# Fitting a minibinder to an Actinoalloteichus helix-turn-helix regulator

This site mixes nonpolar side chains, exposed loop backbone and charged groups, so a binder has to cover greasy patches without stranding their polar neighbors. The target is a helix-turn-helix transcriptional regulator from Actinoalloteichus, possibly one domain of it, and the binder has three helices and 84 residues. All structures and binding effects here, however plausible, are computed rather than measured.

Target: MTVSDSESWTIAEALNRLIDDYKERTGQPKLSIRALTRQMRSDGVTISHGTLQNLVNGSHGNPGRELQNSLARFFGVSPVYFDAPPTSLEVEVMGRFADLSPERQEAVLQLINDLHAEEHPPGETGDYRPR

Starting binder: MSESQRRAMLKYMIYYGSYMVNEIEALSSSSESRALVREFRRKAEEVHRALANGEPVDAEIYARFTELVKRVYHAYRAARRRAA

The two are predicted to dock like this:
Amino acid sequence: MTVSDSESWTIAEALNRLIDDYKERTGQPKLSIRALTRQMRSDGVTISHGTLQNLVNGSHGNPGRELQNSLARFFGVSPVYFDAPPTSLEVEVMGRFADLSPERQEAVLQLINDLHAEEHPPGETGDYRPR
Amino acid sequence: MSESQRRAMLKYMIYYGSYMVNEIEALSSSSESRALVREFRRKAEEVHRALANGEPVDAEIYARFTELVKRVYHAYRAARRRAA
């Protein structure tokens, strides 16, 4: 058994979720990858049938950012949809932050800035010096 | 909150909110969940376009979108709890 047989995130998993949703939304439950490719091309996405098939199967490497953006636009999702899924901690932190009043959100951001500055004072933590 | 901070936070809220509505949609088939998912995606697209076009995002826009993300978050938790 491999890690890919469990809860790992992949571009293929993300894309298959979007394709399944698209089939349902448009009333095309039997839409083939070939037909989907034609609809994508008609909408201005530069992609081959073979590339789309390999992405869906998980046998393609990560697509370039431009293709990711085009796919996101076609499916009507944020371009970040294809990034690795957030951890449960990240989701809870953001959800709880959104649940705060604007005044408390500001206080949290100020606290984060203050603590970060204490840990990274100017002039003491600049080990990297690009030239 | 500065305009720059609002823009940055809205980008994160679109990202995390989008993840949450995808999970809500996968875990729940209720009409309430579907309506919330559609509302979020519509509003997120509007905010995304404003950000991309350099349009100002004032405190009212930020507050309204944050309230929507709050509703999404609570629905997300409820959907996760039922699936557990």

Each round mutates the reference, the best design so far. Mutated residues belong to the binder, and the residues they touch belong to the target.

## Y62F and V69A

On helix 3, Y62 hydrogen-bonds to Q105 and V69 rests on A98. The predicted verdict on this pair is reduced binding. No reliable pose emerges, and losing either the hydroxyl or the nonpolar bulk could be responsible.

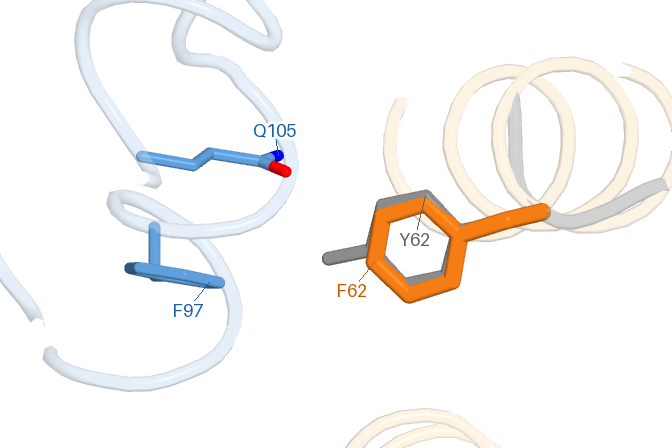
Y62F overlaid on the reference pose near F97 and Q105, with the old side chain gray, the new one orange and target residues blue. Throughout, dashed lines are the polar contacts of just the one model drawn; the discussion ignores those that don't recur across predictions.

## Y19N and Y73I

Y19 on helix 1 covers P86 and V91, while Y73 on helix 3 hydrogen-bonds to E92 and lies across G95 and R96. The mutant complex is likely looser than the reference. Its pose is uncertain, perhaps because two broad rings go at once.

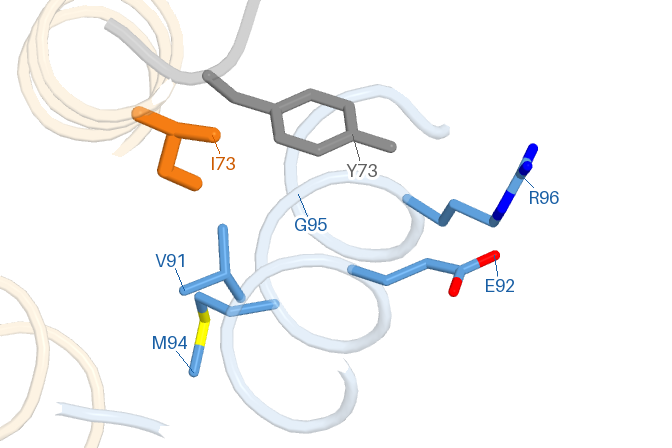
Y73I with target V91, E92, M94, G95 and R96.

## Y15E and H48R

Y15 on helix 1 lies against P86 and hydrogen-bonds to the A84 backbone; H48 on helix 2 has no steady partner. This variant's predicted affinity decreases. Its placement is unresolved, but glutamate would bring negative charge near the target's D83.

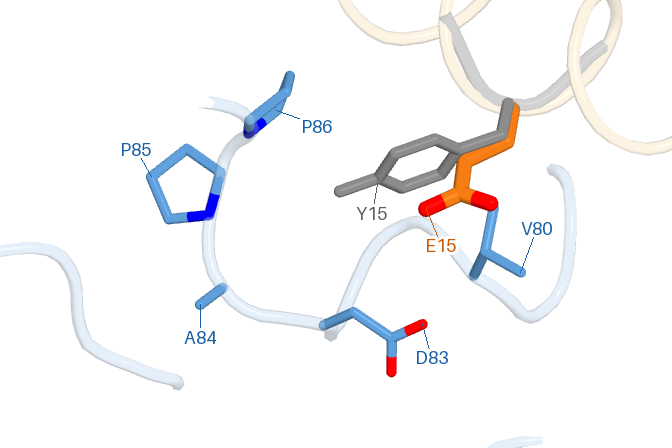
Y15E overlaid on the reference pose near V80 and D83–P86.

## Y15S and Y19S

These tyrosines both touch P86, and also reach A84 and V91 respectively. Were the binder to take on both serines, the expected result would be a loss of binding. No dependable pose is found, and serine is probably too short to cover the loop as they did.

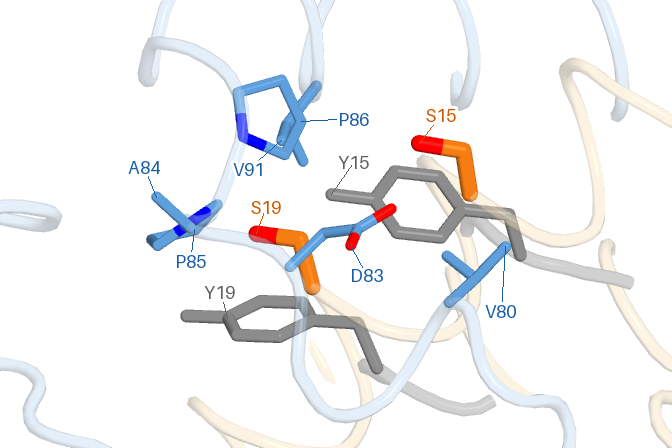
Y15S and Y19S with target V80, D83–P86 and V91.

## Y15M and R41A

Y15 holds A84 and P86, whereas R41 on helix 2 makes no lasting contact. The computed verdict is weaker binding. The pose stays doubtful, though methionine clearly cannot replace tyrosine's hydrogen bond.

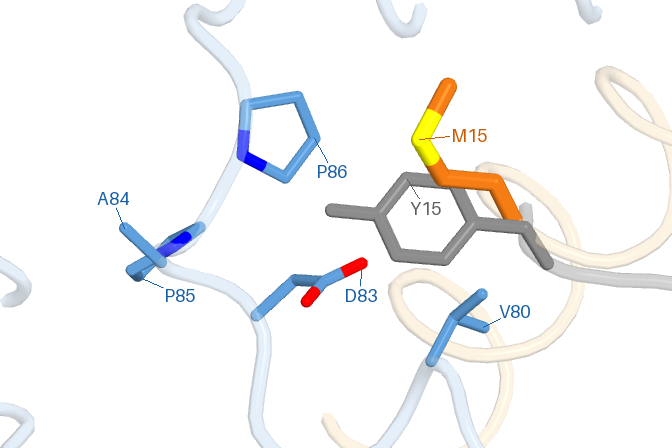
Y15M with target V80 and D83–P86.

## Y73H and R77F

Y73 spans E92, G95 and R96, and nearby R77 only grazes E92. The complex bearing these mutations is likely looser. Without a trustworthy pose, a smaller ring and a lost positive charge near E92 are both possible causes.

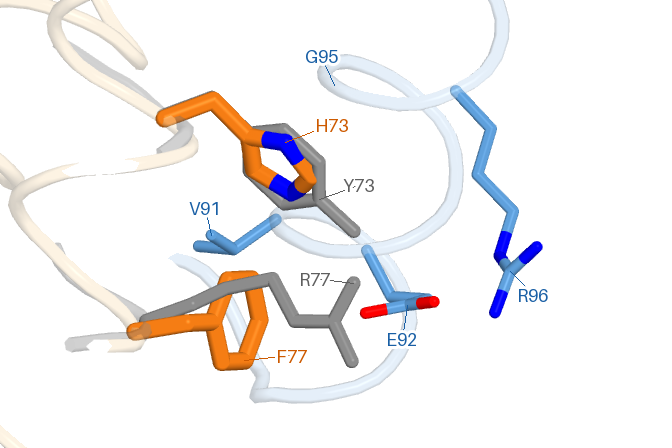
Y73H and R77F with target V91, E92, G95 and R96.

## A52E and T66S

A52 on helix 2 has no steady contact, and T66 on helix 3 sits against A98. Predicted affinity increases, and this variant becomes the reference. S66 hydrogen-bonds to Q105, while E52 brushes the target's R73. The binder's H48 gains G76, and its M13 leaves M94 and A98. The new hydrogen bond may help, but neither mutation is tested alone.

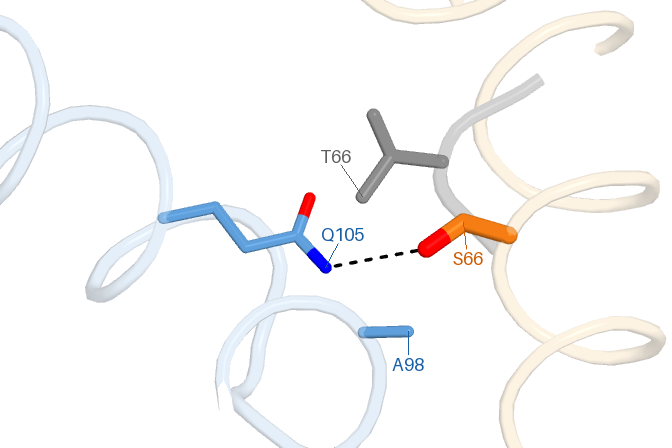
T66S with target A98 and Q105.

## M20E and R41W

M20 on helix 1 touches V91, and R41 now rests against D21. Adopting both mutations would bring a large predicted loss of binding. No credible pose results. Burying a carboxylate against valine could be costly, as could removing arginine from beside aspartate.

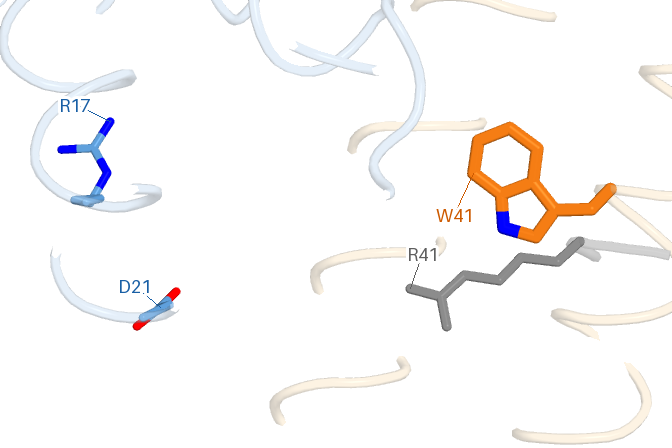
R41W with target R17 and D21.

## E45V and Y73W

E45 on helix 2 forms a salt bridge with R25, and Y73 retains its hydrogen bond to E92 and contacts with G95 and R96. The predicted verdict is greatly improved binding, and both mutations are kept. V45 meets V77, and W73 covers E92, G95 and D99. The binder's N22 gains Y81, and its H48 moves from G76 to P79. Added nonpolar contact probably outweighs the lost polar bonds, with glycine leaving room for a broad indole.

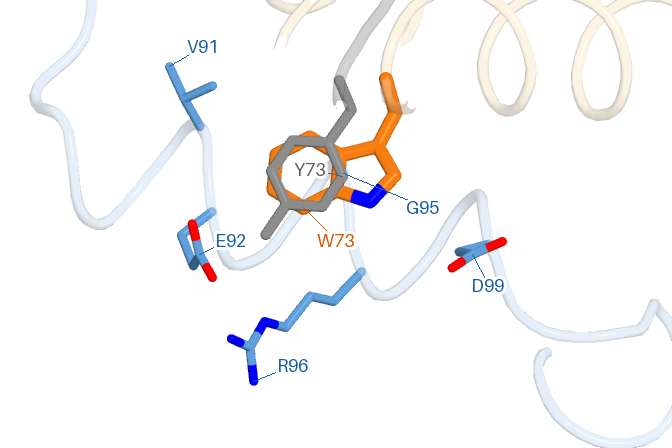
Y73W with target V91, E92, G95, R96 and D99.

## Y19S and K70R

Y19 touches P85, P86 and V91, and K70 on helix 3 leans on D99. The mutant complex is likely tighter and becomes the reference. S19 keeps only P86, while R70 touches A98 and D99 and forms a salt bridge with the latter. Arginine's reach may compensate for the lost ring. Unlike the earlier Y19S variant, this one retains Y15.

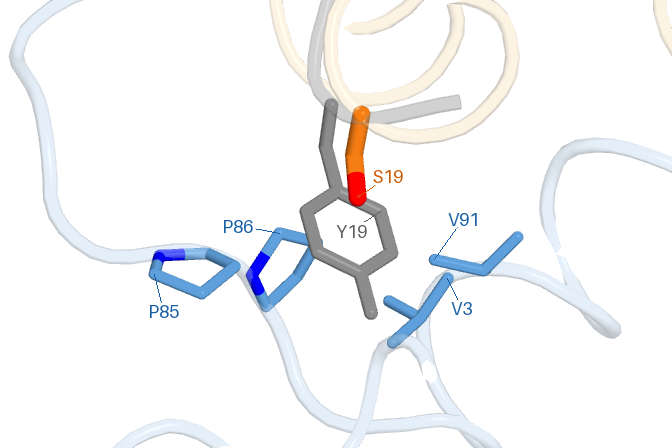
Y19S with target V3, P85, P86 and V91.

## M13V and S66T

M13 on helix 1 contacts F97, and S66 hydrogen-bonds to Q105. Computed affinity falls sharply. V13 only skims M94, and T66 has no steady partner. The binder's M1 and M9 lose L109 and its Y12 loses M94, although R70 gains a hydrogen bond to the A98 backbone. The β-branched replacements may fit poorly enough to unsettle neighboring packing.

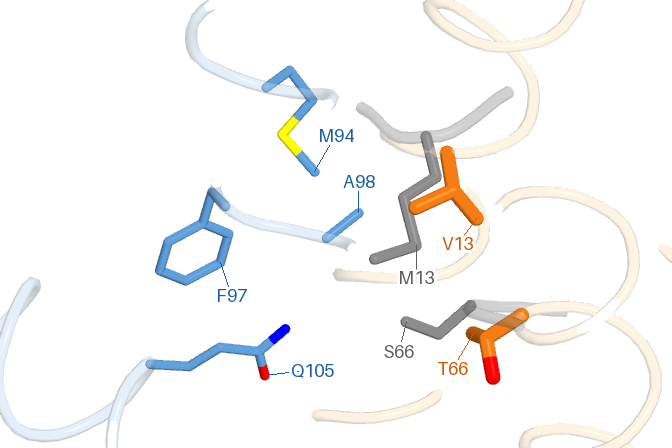
M13V and S66T with target M94, F97, A98 and Q105.

## S18H and R70K

S18 on helix 1 grazes V80 and Y81, and R70 engages A98 and D99. With these mutations, the binder would be expected to lose affinity. H18 settles against V80 and Y81, but the binder's N22 loses Y81, and K70 touches D99 without a salt bridge. These losses may outweigh the new packing, including extra contacts by the binder's Y15 and H48.

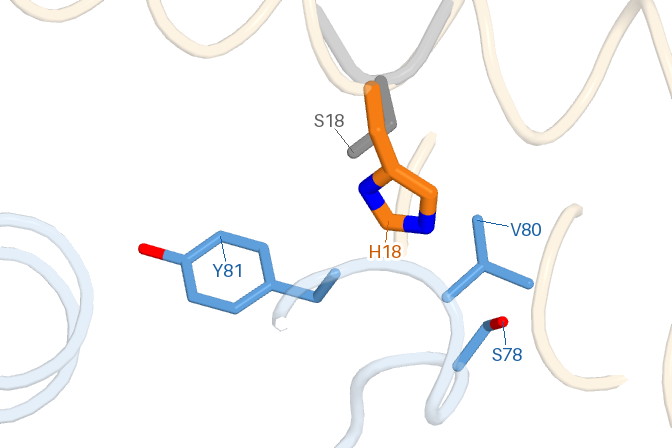
S18H with target S78, V80 and Y81.

## Q5D and Y15H

Q5 on helix 1 barely reaches N113, while Y15 holds A84 and P86. The predicted verdict is much weaker binding. D5 finds no steady partner, and H15 keeps P86 but loses the A84 hydrogen bond, probably because it is too short.

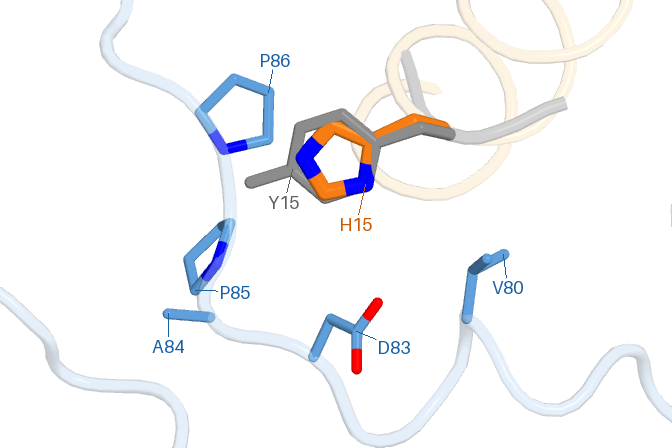
Y15H with target V80 and D83–P86.

## M9I and S19Y

M9 on helix 1 contacts F97 and L109, and S19 touches P86. The resulting complex is likely looser than the reference. I9 keeps both partners, Y19 regains P85 and V91, and the binder's M13 and Y15 pick up A98 and D83 respectively. These contacts do not explain the decline.

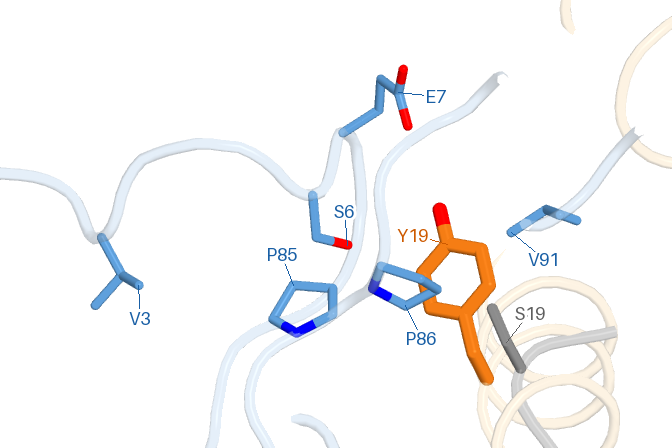
S19Y with target V3, S6, E7, P85, P86 and V91.

## Y15H and H48F

Y15 hydrogen-bonds to A84 beside P86, and H48 rests on P79. Modelled affinity drops steeply. F48 adds S78, but H15 again touches P86 without the hydrogen bond. Similar losses with different accompanying mutations point toward Y15H.

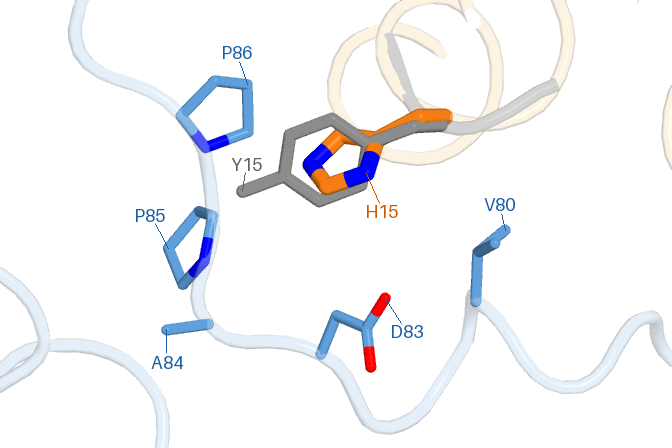
Y15H with target V80 and D83–P86.

## A44G and Y62G

A44 on helix 2 brushes S78, and Y62 hydrogen-bonds to Q105. Taking on both glycines would give a predicted loss of binding. Neither has a steady contact, and the binder's S66, M13 and V69 lose Q105, F97 and A98 respectively, despite gains by its H48 and R70. Glycine may also destabilize the helices.

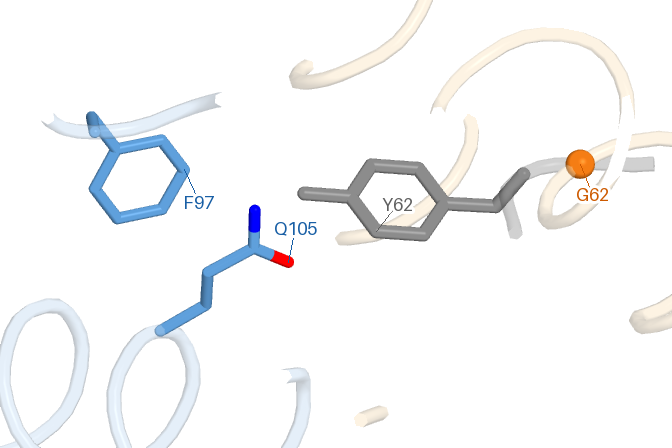
Y62G with target F97 and Q105.

## Y15R and S19Y

Y15 engages A84 and P86, and S19 touches only P86. The computed verdict is reduced binding. R15 keeps the backbone hydrogen bond and adds a salt bridge to D83 but loses P86, while Y19 covers P85, P86 and V91. Ring packing at position 15 may matter, although S19Y could share the blame.

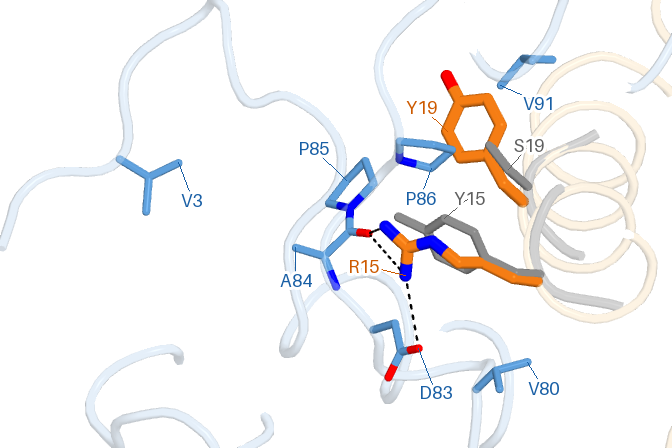
Y15R and S19Y with target V3, V80, D83–P86 and V91.

## The overall best design

The best design carries Y19S, E45V, A52E, T66S, K70R and Y73W. It has a confidently modelled interface and is predicted to bind far better than the starting binder.

Final binder: MSESQRRAMLKYMIYYGSSMVNEIEALSSSSESRALVREFRRKAVEVHRALENGEPVDAEIYARFSELVRRVWHAYRAARRRAA

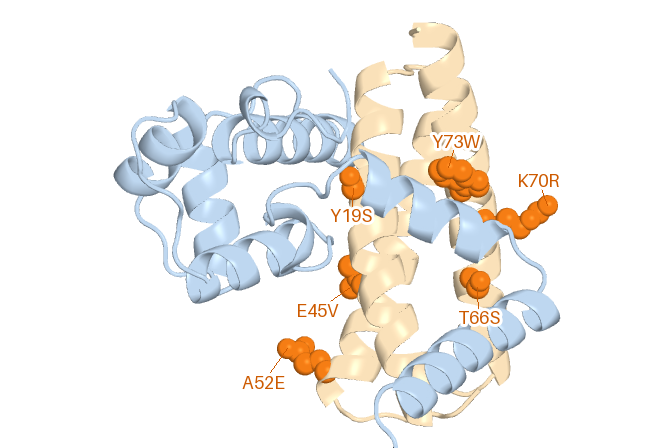
The final complex, with the target pale blue, the binder pale orange and side chains that differ from the start as orange spheres.

## What this target wants

Because mutations come in pairs, individual preferences remain inferences. On binder helix 1, the predictions favor tyrosine at 15, which both covers the target's P86 and reaches its A84 backbone. Methionines at 9, 13 and 20, with Y12 and Y16, cover the target's nonpolar V91, M94, F97 and L109. Serine suffices at 19.

On helix 2, they favor a small hydrophobe at 45 against the target's V77, with the binder's R38 pairing with D21 and E24. On helix 3, they favor tyrosine at 62 and serine at 66 for hydrogen bonds to Q105, arginine at 70 for D99, and tryptophan at 73 over G95.

They disfavor variants that replace Y15, shrink the ring at 73, put an acid at 20, or introduce glycine at 44 and 62 or β-branching at 13 and 66. Extra contacts alone do not guarantee better predicted binding.